Scientist: The starting design is a nanobody against a DUF1330 domain-containing protein from Streptomyces palmae.

The target sequence is: MADLPPGAHPRRDRGLRPPGPLRDHPPHHHAPDRRREDLTVMSAYVIAEAELTGDPRVVADYSAKLVSTIEPHGGRYLVRGAPWQVLEGESKAFTGVIEFPTPQAARRWYESPAYQEILPLRARNTRGTIMIFEGVSAP

The nanobody, numbered sequentially along its chain, is: EVKLVESGGGLVQPGGSLRLSCAASGSILRLQYMGWYRQTPGKQRDLVADINRNGKTRYGDSVKGRFTISRDNTKNTVYLQMNSLKPEDTAVYYCYGMNSEEEIYWGQGTQVTVSS

Co-folded model of the target and the binder:
């Protein structure tokens, strides 16, 4: 956060896991009452911040075209606008949060031909960040 | 209805000053950017200055140091103080606003003429 993490993973014993698996109670054989075999794929969130550096008309054109590029990949806006209030620090003028079913879906959207076609409209006229986050487990 | 209304344009001698105002009214609640573009006949509109809701400004190169933009968020109003005016500043000045969904609104324009 403050400075930077090394790129990869922290070191750790790769082959070592917590102390062994089970004691002597193997309830993992798909007990019908508590099967948690649902794939716990967490939703993903594309979080973006931006400020104008170029022509607002071009950015408006991008925004008008954006929603149609995200829907085919299962995305939907949760936040579009600016901070309601900045409590600490400094923010950019526009913020957005787009929810996708998986991080892979978000990545496919970003790399899709439809989005890549409009990406220059934003990238050449704003400065900011776009990041994919994996959500936490649903309650 | 959303409406941007400019005022303060007019005729001034070279070296003089003018102050433009632009007030947003209607159902616009929050404009993230407000500012001005200007247009001379036969040319494209060029950025003069704009300011975001947090006070961060942008200026066109030809006006830096001579023009100052400011805004009053409680009145949804933006101001442009234009000093050391030159004949090259003669143009129609268009107020613009951009809301948090990146939709643009334009005023009808006000003429600024810098001439002896």
């Amino acid at each position: 956060m403050a400075d930077l993490p090394p790129g990869a993973h922290p070191r750790r014993d790769r082959g070592l896991r917590p102390p062994g698996p089970l004691r002597d109670h193997p309830p993992h054989h798909h007990a019908p009452d508590r099967r948690r075999e649902d794939l716990t794929v967490m939703s993903a969130y594309v979080i973006a911040e931006a400020e104008l550096t170029g022509d607002p008309r071009v950015v408006a054109d991008y925004s008008a075209k954006l929603v149609s590029t995200i829907e085919p990949h299962g995305g939907r806006y949760l936040v579009r606008g600016a901070p309601w209030q900045v409590l600490e620090g400094e923010s950019k003028a526009f913020t957005g949060v787009i929810e996708f079913p998986t991080p892979q879906a978000a990545r496919r959207w970003y790399e899709s031909p439809a989005y890549q076609e409009i990406l220059p409209l934003r990238a050449r006229n704003t400065r900011g960040t776009i990041m994919i986050f994996e959500g936490v487990s649903a309650p | 209805e959303v409406k941007l209304v400019e005022s303060g344009g007019g005729l001034v001698q070279p070296g003089g000053s003018l102050r433009l105002s632009c007030a947003a009214s209607g159902s616009i609640l929050r404009l993230q950017y407000m500012g001005w573009y200007r247009q001379t006949p036969g040319k494209q509109r060029d950025l003069v200055a704009d300011i975001n809701r947090n006070g961060k400004t942008r200026y066109g190169d030809s006006v830096k140091g001579r023009f100052t933009i400011s805004r009053d968020n409680t009145k949804n109003t933006v101001y442009l103080q234009m000093n050391s005016l030159k004949p090259e500043d003669t143009a129609v000045y268009y107020c613009y606003g951009m809301n948090s969904e990146e939709e643009i609104y334009w005023g009808q324009g006000t003429q600024v003429t810098v001439s002896s």

How does it sit?

Colleague: Its CDR3 and framework cover the target helix carrying P56, R57, V59, A60 and S63. CDR1 packs against target L52, A93 and F94, while CDR2 meets target E51 and the backbone of T53 and G54. All structures and binding effects here are computed and would need experiments to confirm them.

Scientist: Take N54G in CDR2. The asparagine only grazes target S91.

Colleague: Predicted binding is essentially unchanged, so the starting design remains the incumbent. Glycine makes no lasting contact, which suggests that the asparagine contributes little.

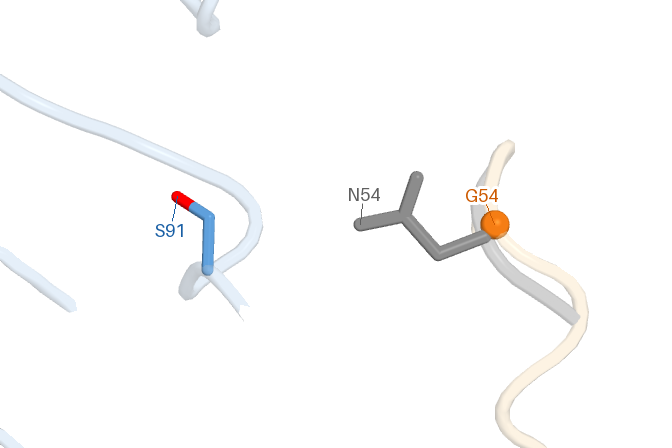
N54G beside target S91, with the old side chain gray, the new one orange and target residues blue. Here and below, any dashes link polar atoms that lie close in one sampled model; the text goes by what most predictions agree on, which may be fewer bonds.

Scientist: What about M98L/I104L in CDR3? The methionine packs against target P56, V59, A60 and F94, and the isoleucine against P56, R57 and A60.

Colleague: Predicted affinity rises, and this candidate becomes the incumbent. Binder L98 rests on target F94, and binder L104 on target P56 and R57. Leucine's shape may suit this largely nonpolar surface, but the contacts shrink and so don't explain the gain. Neither mutation can take the credit alone.

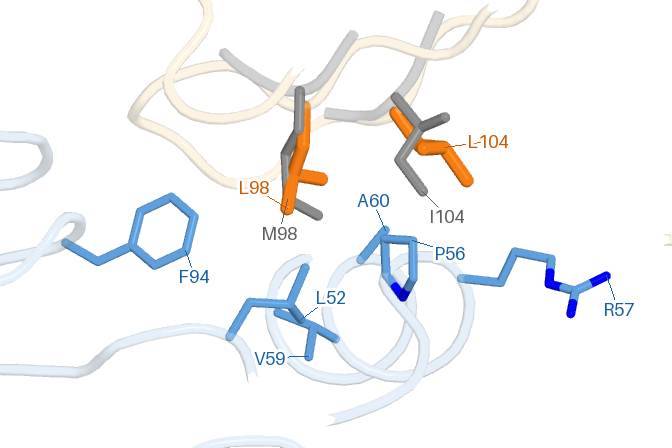
M98L/I104L with target L52, P56, R57, V59, A60 and F94.

Scientist: And K56Y in CDR2, where the lysine now just brushes target E51?

Colleague: The predicted effect is negative, so the lysine stays. Tyrosine finds no stable partner. A positive charge near target E51 may help even without close contact.

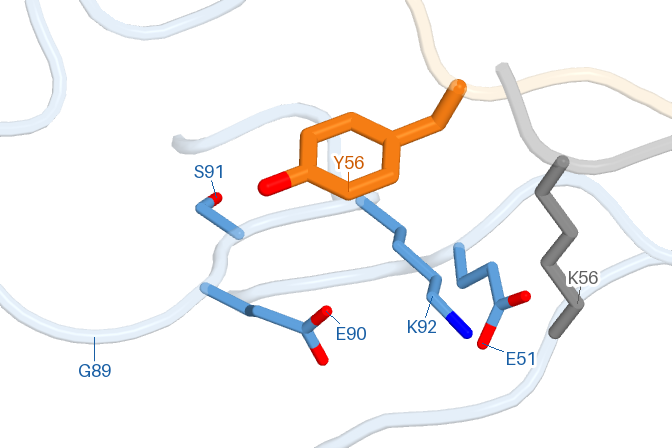
K56Y near target E51, G89, E90, S91 and K92.

Scientist: K56R/E102M changes that lysine along with a CDR3 glutamate, which packs against target V59, S63 and F94 and hydrogen-bonds to S63.

Colleague: Predicted binding is improved, and both mutations join the incumbent. Binder R56 forms salt bridges with target E51 and E90. Binder M102 gives up the hydrogen bond but keeps the packing and adds target Y62. Arginine plausibly spans the two acids, and methionine avoids burying a charge against nonpolar residues, though their shares can't be separated.

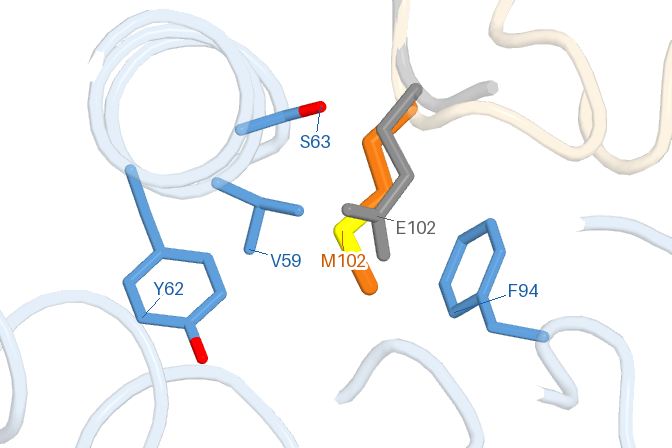
E102M with target V59, Y62, S63 and F94.

Scientist: How does Y33M/Y96V fare? Binder Y33 hydrogen-bonds to target E51 and the L52 backbone, and packs against L52, A93 and F94. Binder Y96 lies on target P56.

Colleague: It is expected to be a weaker binder and is set aside. Binder M33 touches only target P56, V96 has no steady contact, and binder R58 loses its packing on target L52. Removing two rings and their hydroxyls probably costs both surface coverage and hydrogen bonding.

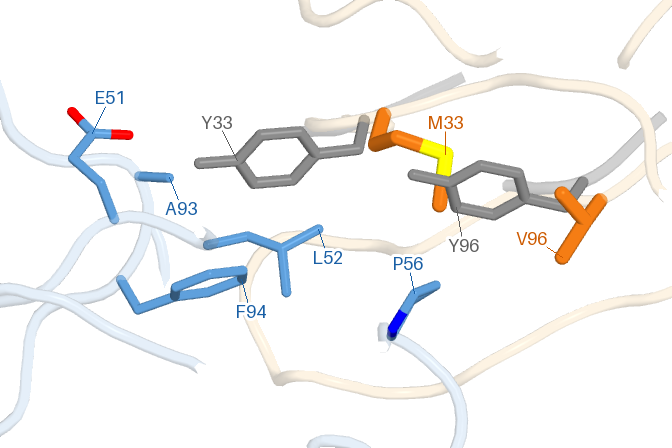
Y33M/Y96V with target E51, L52, P56, A93 and F94.

Scientist: Consider L104Y alone. In the incumbent, that leucine covers target P56, R57 and A60.

Colleague: Predicted affinity falls sharply, so leucine is kept. Tyrosine still reaches target R57 and A60 but loses P56. Its long, rigid side chain seems to fit this part of the helix poorly.

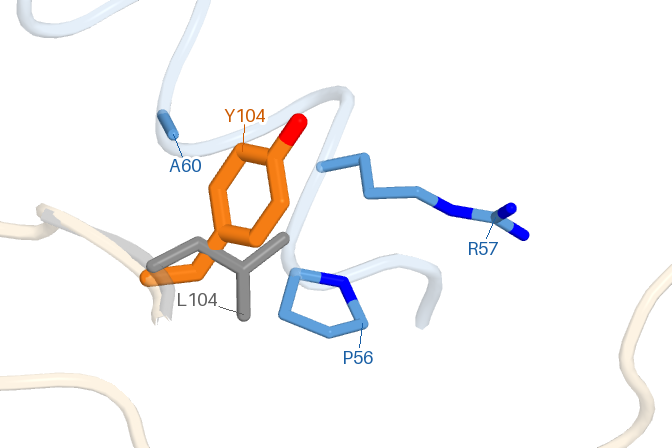
L104Y with target P56, R57 and A60, the old binder overlaid on the new pose.

Scientist: What does N99E do? That CDR3 asparagine hardly meets target F94.

Colleague: Predicted binding is reduced, and the incumbent stands. Glutamate is just as marginal against target F94, so contacts offer no explanation. An effect on the loop's shape or charge is possible.

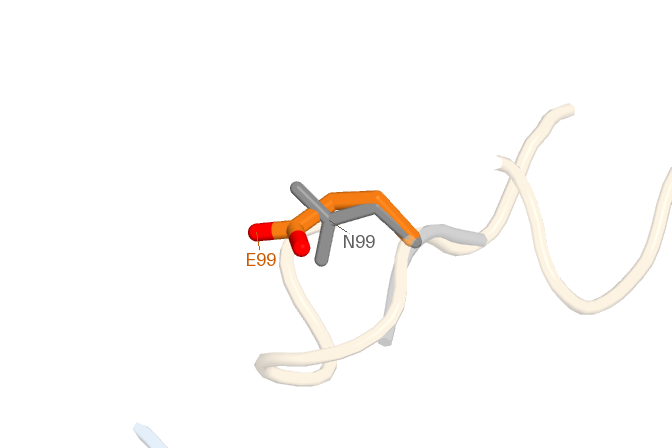
N99E, with no target residue close enough to be drawn.

Scientist: Then there's Y96F/L98D. Both original residues pack against target P56, and the leucine also against F94.

Colleague: The predicted effect is strongly negative, and neither mutation is kept. Binder F96 still lies on target P56, but D98 scarcely reaches P56 or F94, and binder Y33 loses its hydrogen bond to target E51. A short, charged side chain in a hydrophobic patch is the likely problem, although the lost hydroxyl could contribute.

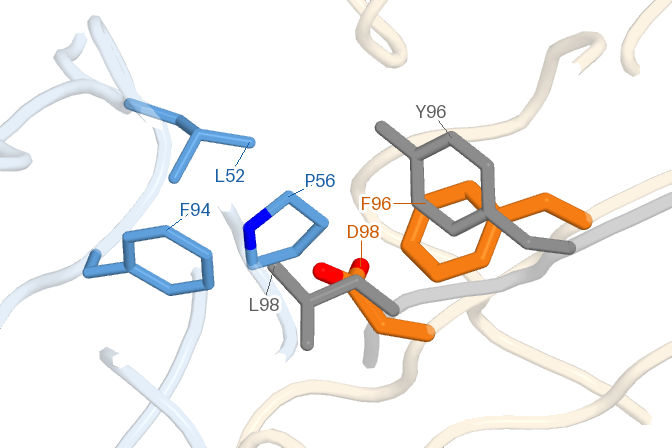
Y96F/L98D with target L52, P56 and F94.

Scientist: R30W/R56H replaces two arginines. Binder R30, in CDR1, skims target A82, P83 and W84, while binder R56 bridges target E51 and E90.

Colleague: Predicted binding stays about level, so the incumbent remains. Tryptophan packs against target A82, while histidine loses both salt bridges and only grazes E90. The new packing might offset that loss, or the bridges may be worth less than they appear.

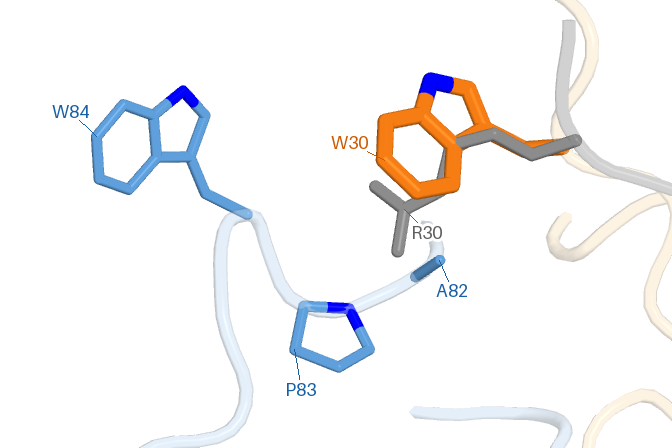
R30W with target A82, P83 and W84.

Scientist: What happens with Y96R/S100Y? The tyrosine sits on target P56, and the CDR3 serine against target G81 and A82.

Colleague: This candidate is expected to be a much weaker binder and is dropped. Binder R96 still meets target P56, and binder Y100 extends the serine's contacts to target P83 and A93. The added contacts don't account for the loss. Charge beside the proline or crowding by the new ring could be responsible.

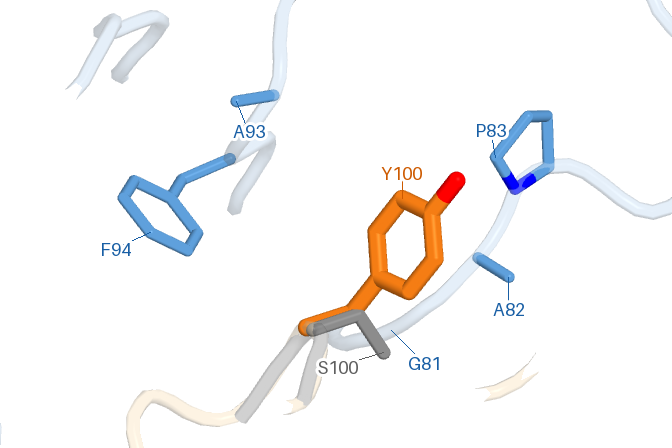
S100Y with target G81, A82, P83, A93 and F94.

Scientist: N54Y/S100A changes the same serine, plus the asparagine that in this incumbent hydrogen-bonds to the backbone of target S91.

Colleague: Predicted affinity hardly moves, and the incumbent holds. Binder Y54 trades the hydrogen bond for packing against target V86 and S91, and binder A100 touches just target G81. With glycine also tolerated, binder position 54 looks permissive, and the serine's hydroxyl seems dispensable.

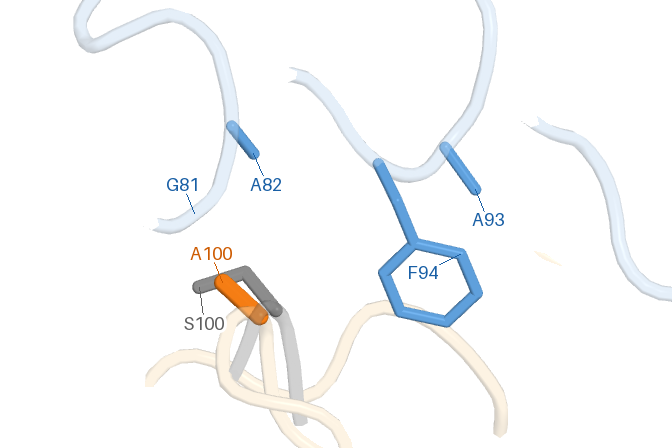
S100A with target G81, A82, A93 and F94.

Scientist: And N52L/L104Y? Binder N52, in CDR2, hydrogen-bonds to target E51, and L104 covers target P56, R57 and A60.

Colleague: Predicted binding is reduced, so both are discarded. Binder L52 packs against target E51 and A93, but the hydrogen bonds from binder positions 52 and 33 to E51 disappear. Binder Y104 again misses target P56 and probably drives the loss. The drop is milder than with L104Y alone, so N52L may compensate somewhat.

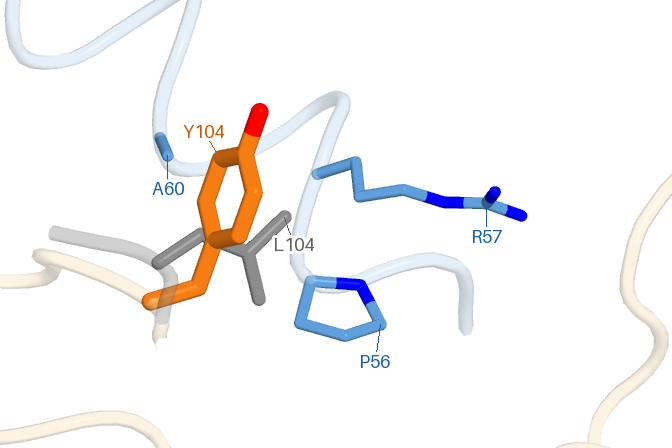
L104Y with target P56, R57 and A60.

Scientist: R30L/N99Y alters two light contacts, the arginine's with target A82, P83 and W84, and the asparagine's with target F94.

Colleague: The predicted effect is negative, leaving the incumbent in place. Binder L30 has no lasting contact, Y99 merely brushes target F94, and binder S100 slips off target A82. Neither hydrophobic replacement finds a surface to cover, and CDR3 may be disturbed.

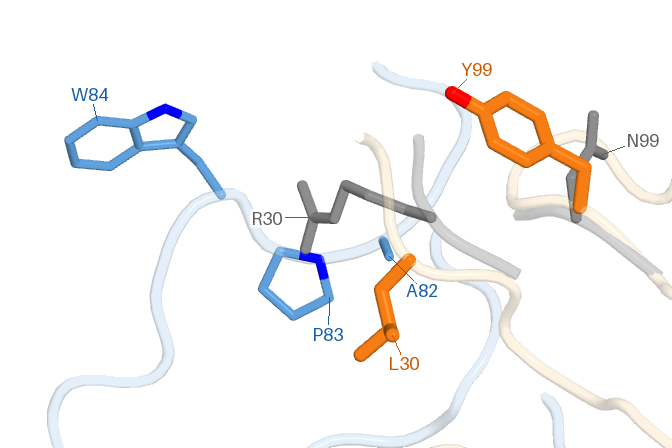
R30L/N99Y with target A82, P83 and W84.

Scientist: How about R30M/M102Y? It replaces the same arginine and the methionine lying against target V59, Y62, S63 and F94.

Colleague: Predicted affinity falls, and the candidate is not kept. Binder M30 makes no steady contact. Binder Y102 loses target Y62 but gains packing and backbone hydrogen bonds with target M1 and A2. A chain end is often mobile, so those gains may be worth little, though either mutation could cause the decline.

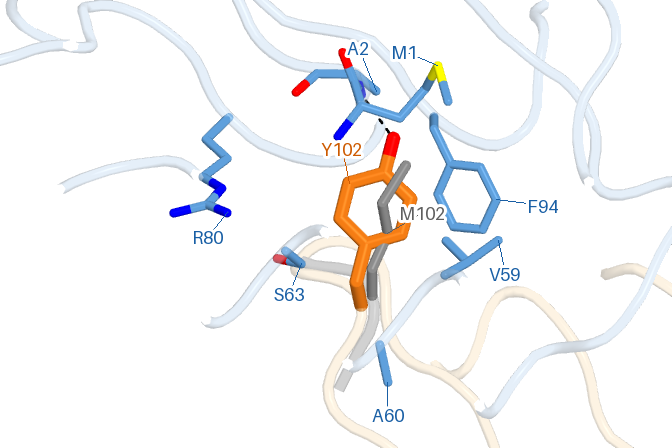
M102Y with target M1, A2, V59, A60, S63, R80 and F94.

Scientist: Take Q32L/L104E. The CDR1 glutamine packs against target A93 and F94, and the leucine against target P56, R57 and A60.

Colleague: Predicted binding is greatly reduced, so the incumbent is retained. Binder L32 shifts to target A82 and F94, while binder Y33 and L98 both lose F94. Binder E104 loses target P56 and touches R57 without forming a salt bridge. The pair appears to loosen the hydrophobic core of the interface.

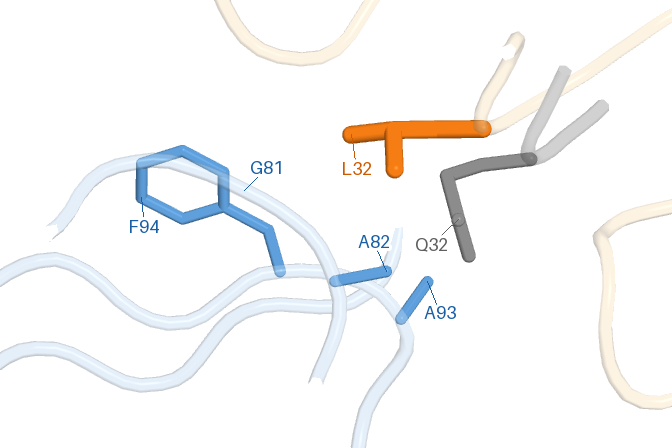
Q32L with target G81, A82, A93 and F94.

Scientist: N99R/L104V changes that leucine again, together with the asparagine that skirts target F94.

Colleague: It is expected to be a far weaker binder and goes no further. Binder R99 only grazes target A82, and V104 keeps just target P56. Elsewhere in CDR3, M102 loses target V59, and E101 loses its backbone hydrogen bond to target S63. Valine may be too short, and arginine may rearrange the loop.

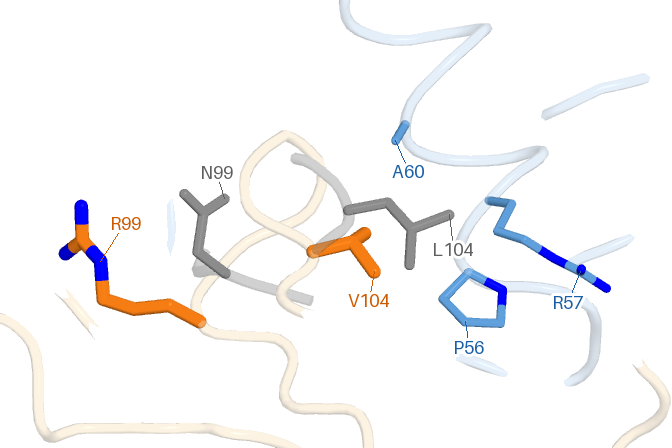
N99R/L104V with target P56, R57 and A60.

Scientist: What about E101I? That glutamate packs against target R80, and its backbone hydrogen-bonds to target S63.

Colleague: The predicted effect is positive, making this candidate the incumbent. Isoleucine preserves both contacts, so they don't reveal why. It may sit better along the nonpolar stem of target R80, or steady the loop through its branched side chain.

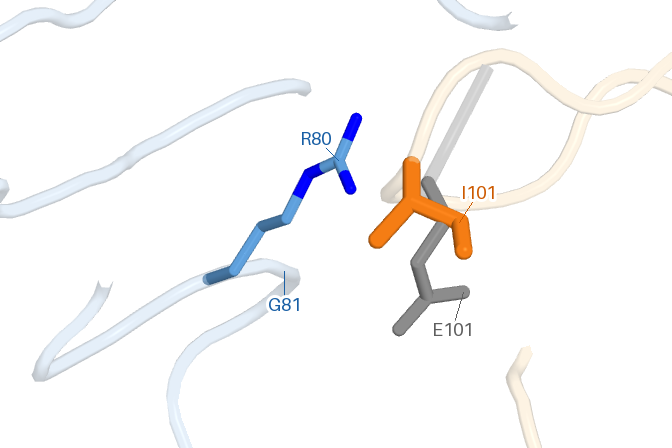
E101I with target R80 and G81.

Scientist: Which design is best overall?

Colleague: The one carrying K56R/M98L/E101I/E102M/I104L. It is expected to be a much stronger binder than the starting design, and its interface is modelled with confidence.

Its sequence is: EVKLVESGGGLVQPGGSLRLSCAASGSILRLQYMGWYRQTPGKQRDLVADINRNGRTRYGDSVKGRFTISRDNTKNTVYLQMNSLKPEDTAVYYCYGLNSIMELYWGQGTQVTVSS

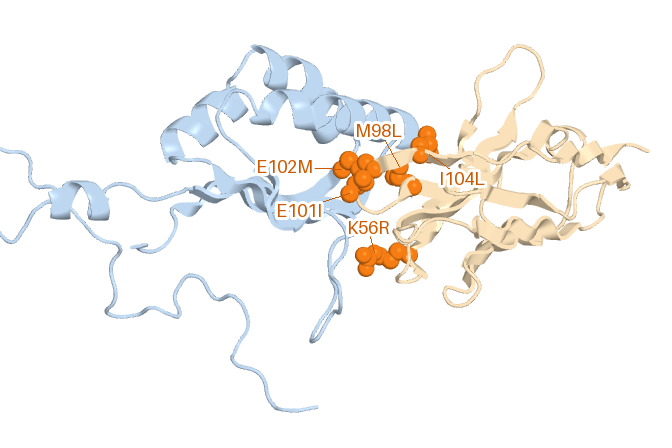
The final complex, with the target pale blue, the binder pale orange and side chains that differ from the start as orange spheres.

Scientist: So what does this target want from a binder?

Colleague: The predictions favor a hydrophobic CDR3 over the target's helix and F94. That means binder L98 against target L52, P56, V59 and F94, a flexible M102 reaching target Y62, and L104 spanning target P56, R57 and A60. Isoleucine is preferred to glutamate at binder position 101.

Around that core, they favor keeping binder Y96 on target P56, Q32 on target A93 and F94, and Y33 for both packing and hydrogen bonding. Binder R58 holds the backbone of target T53 and G54, and arginine suits binder position 56 beside target E51 and E90, though its salt bridges may not be essential. Binder position 54 is tolerant, while 100 seems best kept small and 99 left as asparagine.

They disfavor tyrosine at binder positions 56 and 104. Candidates with charge at 96, 98 or 104, or valine at 104, also have much lower predicted affinity, though each carries a second mutation. Here a well-fitting side chain appears to matter more than extra contacts.